# Substitutions in a minibinder against an ArsR-family regulator

The binder covers a largely helical surface of an ArsR-family regulatory protein from Methanolobus halotolerans, where hydrophobic side chains lie among glutamates and aspartates. All structures and outcomes here are computational predictions, and none has been tested experimentally.

Target sequence: MLQLKPGGETLKNKSLMEVLFESEVRTESLILLKEKSKDMRTLSTQLGVQEQTLSPHLKLLQDYHLIGNHSDTYELTTIGMLLVEKFASLIDILDKAESRETMQVIQVTAKCLLQE

Starting binder sequence: SSEDSRILKELEKRYRDALRELRARGLSRRELYRIVRKRIYEFYRFFREDMGLSDEEAAEKAVAALIKVFAEVQ

Here is the predicted structure of the unmutated complex.
């Protein structure tokens, strides 16, 4: 159940970690939208899920202000882009890690990413 | 607690095994992304629910655990 904040905004009952990582559909939607804005049909096709399955996930991402909807085209908000870029950066660093010295740099980088 | 420690070691083992399998086939960014998402969330839930840490502490420890095991597999 969402708690109501002063000013009438809907309070969130999921943490940001849950919104970002609990659902593969939500995480992948954000990553796809980092590439470019997309409509529901394009996202549904690229994710391999029905629109009715996708719709509540996109609504949750909107409720958390991570995506916006303009004329049925979804795009990342500024905050959504920042969070997705942090995750993508972690993946890039891990993907390119080849040595223990590189892994030490990754550990430092990961701490910086958490401190945002 | 000793049960918390056992659960954490099991989560680390599952992640380690997934990374070893991926490395044996050739590391791909797409597959790494999927493994990392799944395991970071599993670690986060463990620290939140089993150890009762705050949201921020659980997220921090989840990322740290993820990186630690990844380094061990290299």
């Amino acid at each position: 159940m969402l708690q109501l904040k002063p000013g009438g905004e809907t309070l969130k009952n999921k943490s940001l970690m849950e919104v970002l990582f609990e659902s593969e559909v939500r995480t992948e939607s954000l990553i796809l939208l980092k590439e470019k804005s997309k409509d529901m049909r394009t996202l549904s096709t690229q994710l391999g899920v029905q629109e009715q399955t996708l719709s509540p996930h996109l609504k949750l991402l909107q409720d958390y202000h991570l995506i916006g909807n303009h004329s049925d085209t979804y795009e990342l908000t500024t905050i959504g882009m920042l969070l997705v870029e942090k995750f993508a950066s972690l993946i890039d660093i891990l993907d390119k890690a080849e040595s223990r010295e590189t892994m030490q740099v990754i550990q430092v980088t990961a701490k910086c990413l958490l401190q945002e | 607690s000793s049960e918390d420690s056992r659960i954490l070691k099991e989560l680390e083992k599952r992640y380690r095994d997934a990374l070893r399998e991926l490395r044996a086939r050739g590391l791909s960014r797409r597959e790494l992304y999927r493994i990392v998402r799944k395991r970071i969330y599993e670690f986060y839930r463990f620290f939140r629910e089993d150890m009762g840490l705050s949201d921020e502490e659980a997220a921090e420890k989840a990322v740290a655990a993820l990186i630690k095991v990844f380094a061990e597999v290299q």

The 74-residue binder initially lays its second helix across target M17, F21, I31, F87 and I91, while its third helix reaches target M103, A110 and L114. Each mutant is made from, and compared with, the reference, meaning the best design so far. Substitutions always refer to the binder.

## 1. F70Y

F70Y adds a hydroxyl to a ring in the third helix that rests against target L94 and M103. The modelled interface deteriorates. Y70 still touches L94 and hydrogen-bonds to its backbone, but leaves M103, and binder L27 loses contact with target D95. The new bond probably does not repay the disturbed hydrophobic packing.

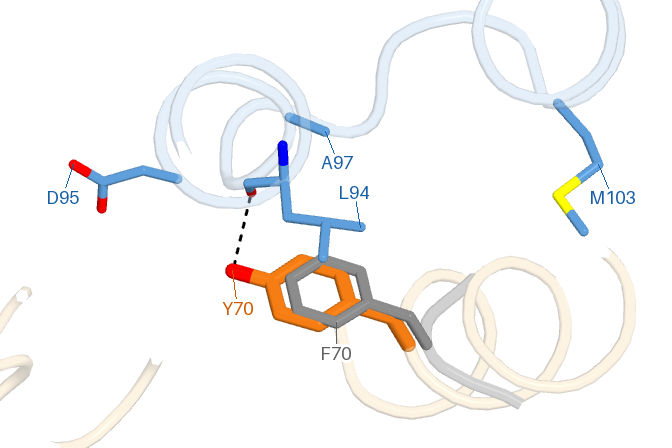
F70Y near target L94, D95, A97 and M103, with the old side chain in gray, the new one in orange and target residues in blue. Here and below, any dashes link polar atoms that lie close in one sampled model; the text goes by what most predictions agree on, which may be fewer bonds.

## 2. Y41L

Binder Y41, in the second helix, lies against target E18, F21 and E22. With leucine in its place, the modelled interface deteriorates. L41 keeps the same partners. Elsewhere, binder R45 forms a salt bridge with target E18, R29 meets D95 and Y44 gains packing against S15, while L27 leaves D95. These contacts do not readily explain the decline, although leucine may cover the patch less fully than an aromatic ring.

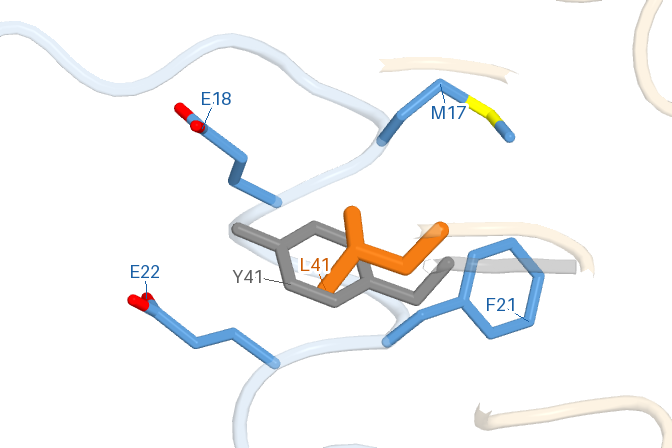
Y41L beside target M17, E18, F21 and E22.

## 3. L27F

L27F enlarges a residue in the loop before the second helix, where the leucine touches target D95. The modelled interface deteriorates sharply, and the binder can no longer be placed with confidence. There are no reliable new contacts to read, but the rigid ring may crowd the loop or its approach to the target.

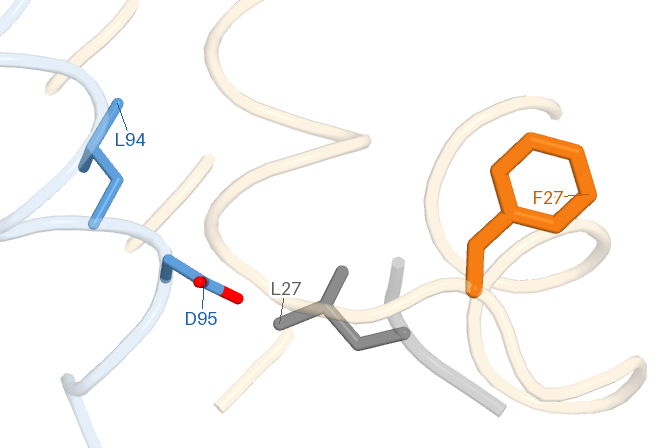
L27F overlaid on the reference pose, near target L94 and D95.

## 4. R37N

From the second helix, binder R37 hydrogen-bonds to the backbone of target F21 and lies along F21, E24 and T27. Changing it to asparagine causes a large deterioration of the modelled interface, leaving the binding mode uncertain. Asparagine can donate hydrogen bonds, but it is probably too short to reach that backbone, and it brings no positive charge to the neighbourhood of E24.

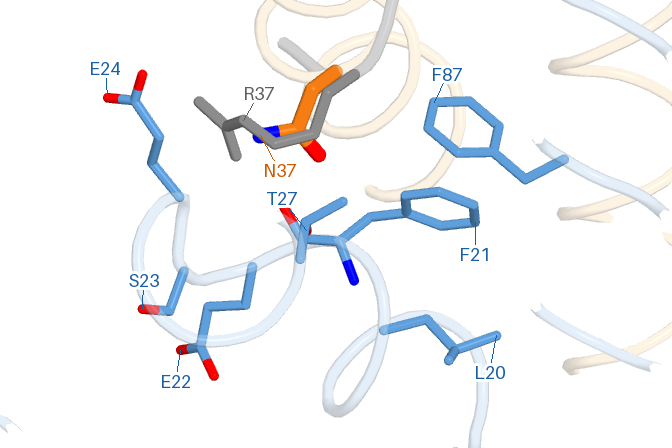
R37N overlaid on the reference pose, with target F21, E22, S23, E24 and T27.

## 5. R29F

R29F puts an aromatic ring near the start of the second helix, where the arginine touches target I91 and forms a salt bridge with D92. The modelled interface deteriorates severely, and no dependable arrangement of the chains emerges. Phenylalanine could in principle cover I91, but it cannot pair with D92, so the missing charge is a likely cause.

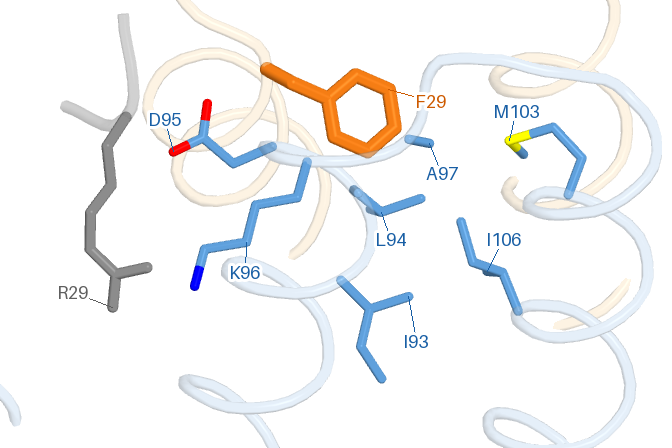
R29F overlaid on the reference pose, near target L94, D95, K96 and A97.

## 6. Q74N

The binder's C-terminal residue, Q74, rests on target M103. When it is shortened to asparagine, the modelled interface deteriorates. N74 gives up M103 and only grazes target A97. The extra methylene of glutamine seems to provide the reach needed to stay against the methionine.

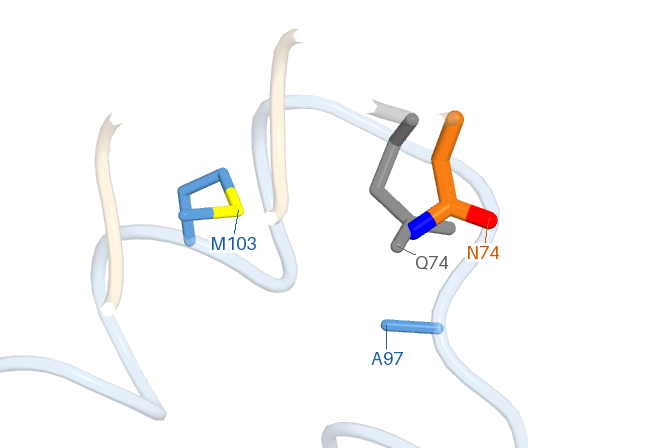
Q74N with target A97 and M103.

## 7. Y41D

Y41D replaces the ring that covers target E18, F21 and E22 with a short acidic side chain. A steep deterioration of the modelled interface follows, with no trustworthy placement of the binder. Aspartate probably leaves F21 uncovered and is repelled by the flanking glutamates. That would explain why it fares worse than leucine, which at least offers a neutral, nonpolar surface.

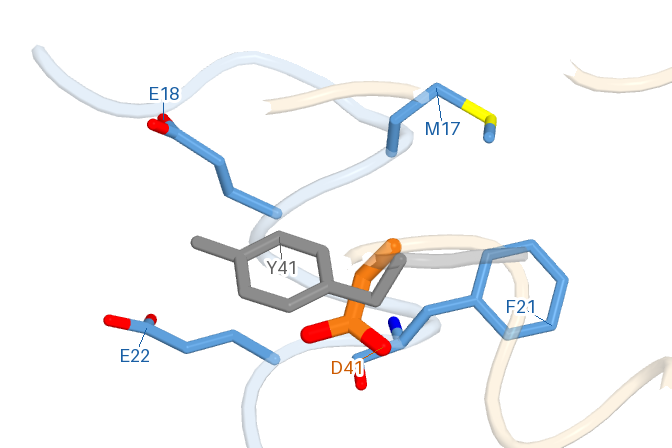
Y41D overlaid on the reference pose, beside target M17, E18, F21 and E22.

## 8. R37H

R37H introduces histidine where the arginine bonds to the backbone of target F21 and touches E24 and T27. The modelled interface deteriorates greatly, and the predicted docking becomes unreliable. Like asparagine, histidine is shorter than arginine and usually uncharged. Together these mutants suggest that the site needs length, positive charge or both, beyond the mere ability to donate a hydrogen bond.

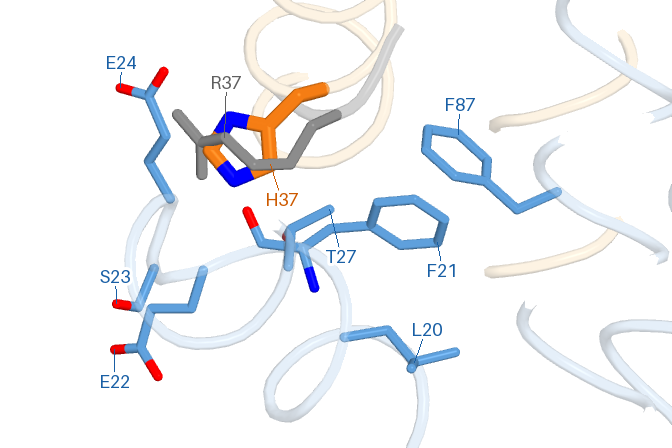
R37H near target F21, E22, S23, E24 and T27.

## 9. R29S

R29S exchanges the arginine that spans target I91 and D92 for a small polar residue. Under this change the modelled interface deteriorates drastically, and the binder's position is left in doubt. Serine and phenylalanine differ widely in size and polarity, yet neither can form the salt bridge to D92, which strengthens the inference that charge matters here.

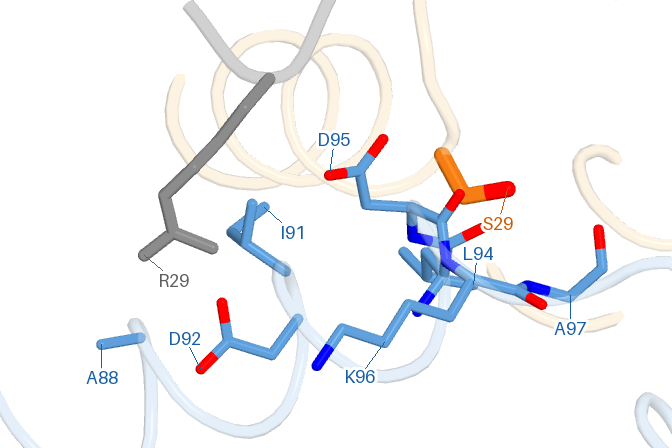
R29S overlaid on the reference pose, with target I91, D92, L94 and D95.

## 10. E60R

E60R reverses a charge in the third helix, at a residue that only brushes target L114. The modelled interface improves greatly, and this mutant becomes the reference. R60 itself makes no consistent contact with the target. Elsewhere, binder R29 gains a salt bridge with target D95, and binder I40 loses its contact with M17. Local contacts at position 60 do not explain the gain; a more positive binder may suit this acidic surface, or the helices may settle differently.

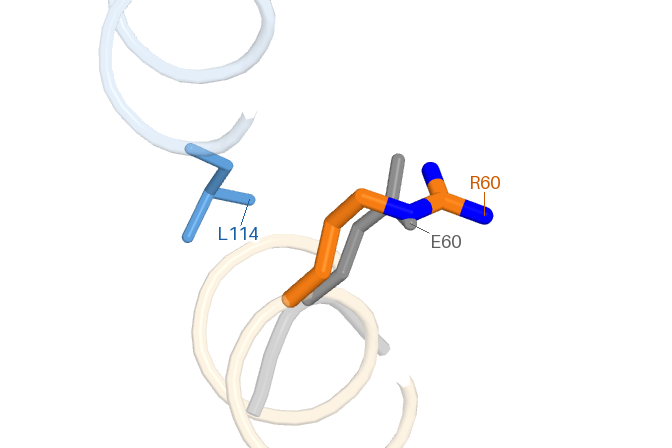
E60R with target L114.

## 11. L32V

In the new reference, binder L32 in the second helix nestles against target I91, L94 and D95. Trimming it to valine makes the modelled interface deteriorate sharply, to the point that no binding mode is credible. Valine is also hydrophobic, but it is shorter and branches close to the backbone. It may leave a gap against I91 and L94, and it is generally less favorable in a helix.

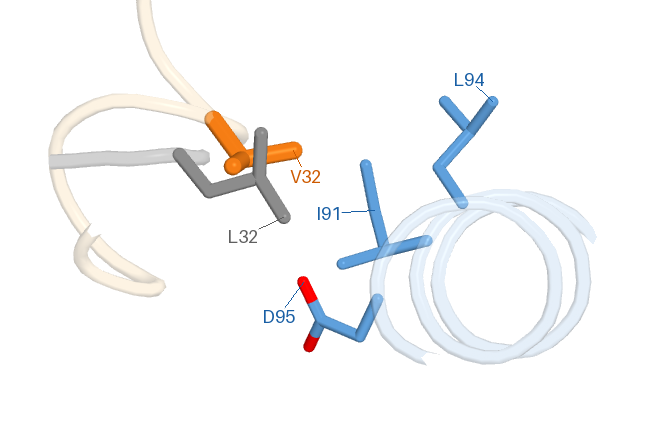
L32V beside target I91, L94 and D95.

## 12. Y33R

Y33R substitutes arginine for a tyrosine in the second helix that contacts target I31, F87, A88 and I91. The modelled interface improves, and the reference now carries E60R+Y33R. R33 stays against I31, F87 and I91 and forms a salt bridge with target E28, which binder R34 relinquishes. Binder R29 trades its salt bridge to D95 for a simple contact, and L32 leaves I91. Arginine appears to suit this boundary because its aliphatic stem covers the hydrophobic patch while its tip reaches the adjacent acid.

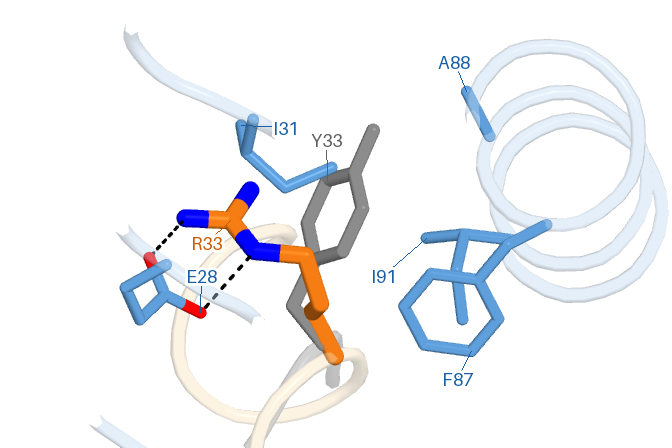
Y33R among target E28, I31, F87, A88 and I91.

## 13. R23K

Binder R23 sits in the first helix and has no persistent partner on the target. With lysine there, the modelled interface is essentially unchanged, and the reference stands. K23 likewise makes no lasting contact, although binder V36 loses touch with target F87. A swap that preserves charge outside the interface plausibly has little to alter.

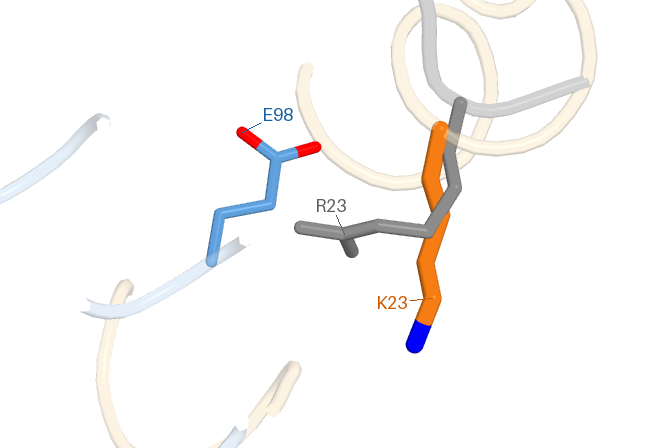
R23K with target E98.

## 14. D55E

D55E lengthens an acidic residue in the third helix that makes only glancing contact with target S15 and M17. The modelled interface holds about level, so the substitution is not carried forward. E55 settles against S15, and binder I40 regains target M17. These added contacts apparently contribute too little to distinguish the designs.

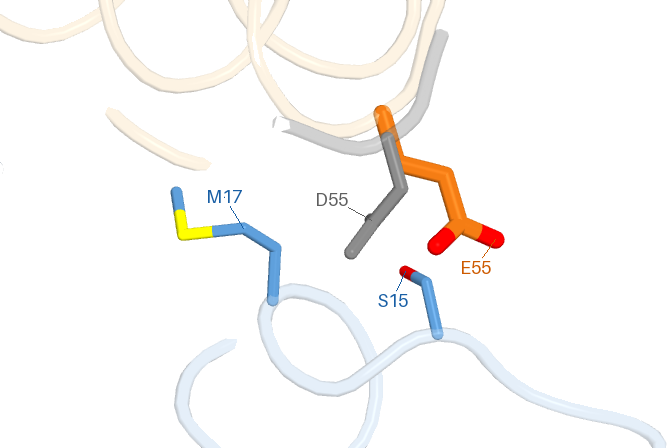
D55E near target S15 and M17.

## 15. R33M

R33M places a long, uncharged side chain where the arginine pairs with target E28 and covers I31, F87 and I91. Relative to the reference, the modelled interface deteriorates. M33 retains I31 and I91 but loses both F87 and the salt bridge. Since tyrosine touches F87 and also does less well than arginine, the pairing with E28 is the likeliest source of arginine's advantage.

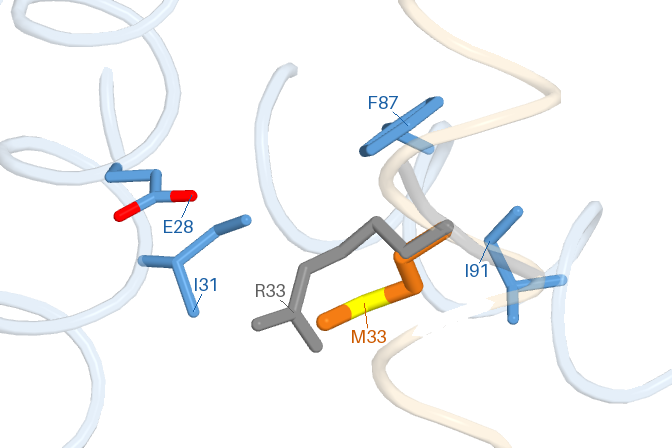
R33M among target E28, I31, F87 and I91.

## 16. V63L

Binder V63, in the third helix, touches target A110 and L114 in the starting design but has no regular partner in the current reference. Extending it to leucine neither improves nor worsens the modelled interface appreciably, and the reference is retained. L63 reaches target L90, A110 and L114, while binder I67 loses L90. The gain at one position may simply be offset by the loss a helical turn away.

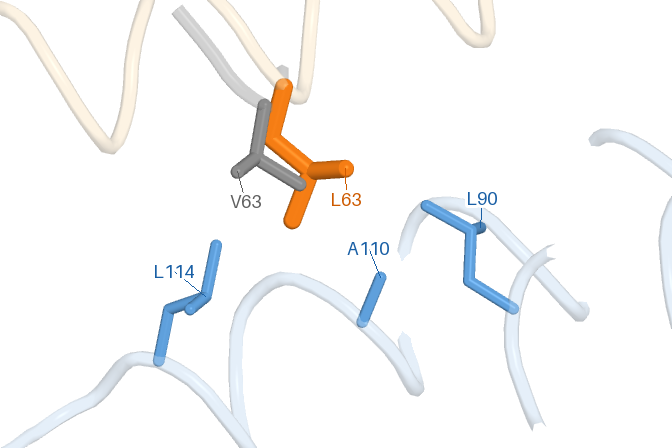
V63L facing target L90, A110 and L114.

## 17. R29K

R29K substitutes lysine for the arginine that now lies against target I91 and D95 and forms a salt bridge with D92. The modelled interface stays much the same, and arginine is kept. K29 reproduces all these interactions. Set beside phenylalanine and serine, which are tested on the starting design, this suggests that the position needs a long, positively charged side chain, with either basic residue serving.

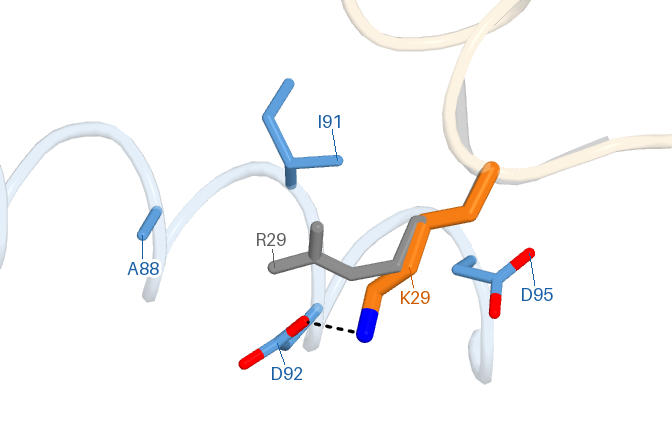
R29K with target A88, I91, D92 and D95.

## The resulting design

The best design overall is E60R+Y33R. Its modelled interface is greatly improved over that of the starting binder and is predicted with confidence.

Final binder sequence: SSEDSRILKELEKRYRDALRELRARGLSRRELRRIVRKRIYEFYRFFREDMGLSDEEAARKAVAALIKVFAEVQ

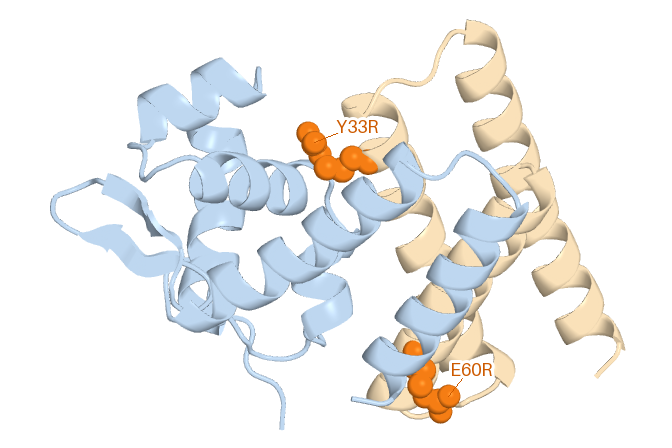
The final complex, with the target in pale blue, the binder in pale orange and the side chains of Y33R and E60R as orange spheres.

## What the predictions favor against this target

The binder's second helix carries most of the modelled interface, and the predictions favor long basic side chains that lie across hydrophobic residues and end near acids. Position 29 takes arginine or lysine to pair with target D92. Arginine is preferred at 33, which pairs with E28, and at 37, which bonds to the backbone of F21. Binder R34 adds a salt bridge to E24, though its importance is untested.

Around these charges, the models favor leucine at 32 against target L94, tyrosine at 41 over F21, phenylalanine at 70 against L94 and glutamine at 74 against M103. Binder V36, I40, Y44, A59 and I67 complete the contact surface. Arginine at 60 is strongly preferred to glutamate despite lacking a direct partner, while the conservative substitutions at 23, 55 and 63 make little difference.

The predictions argue against removing the positive charge at 29, 33 or 37, shortening the side chain at 32, 41 or 74, enlarging L27 to phenylalanine, adding a hydroxyl at 70, or placing an acid at 41 between target E18 and E22.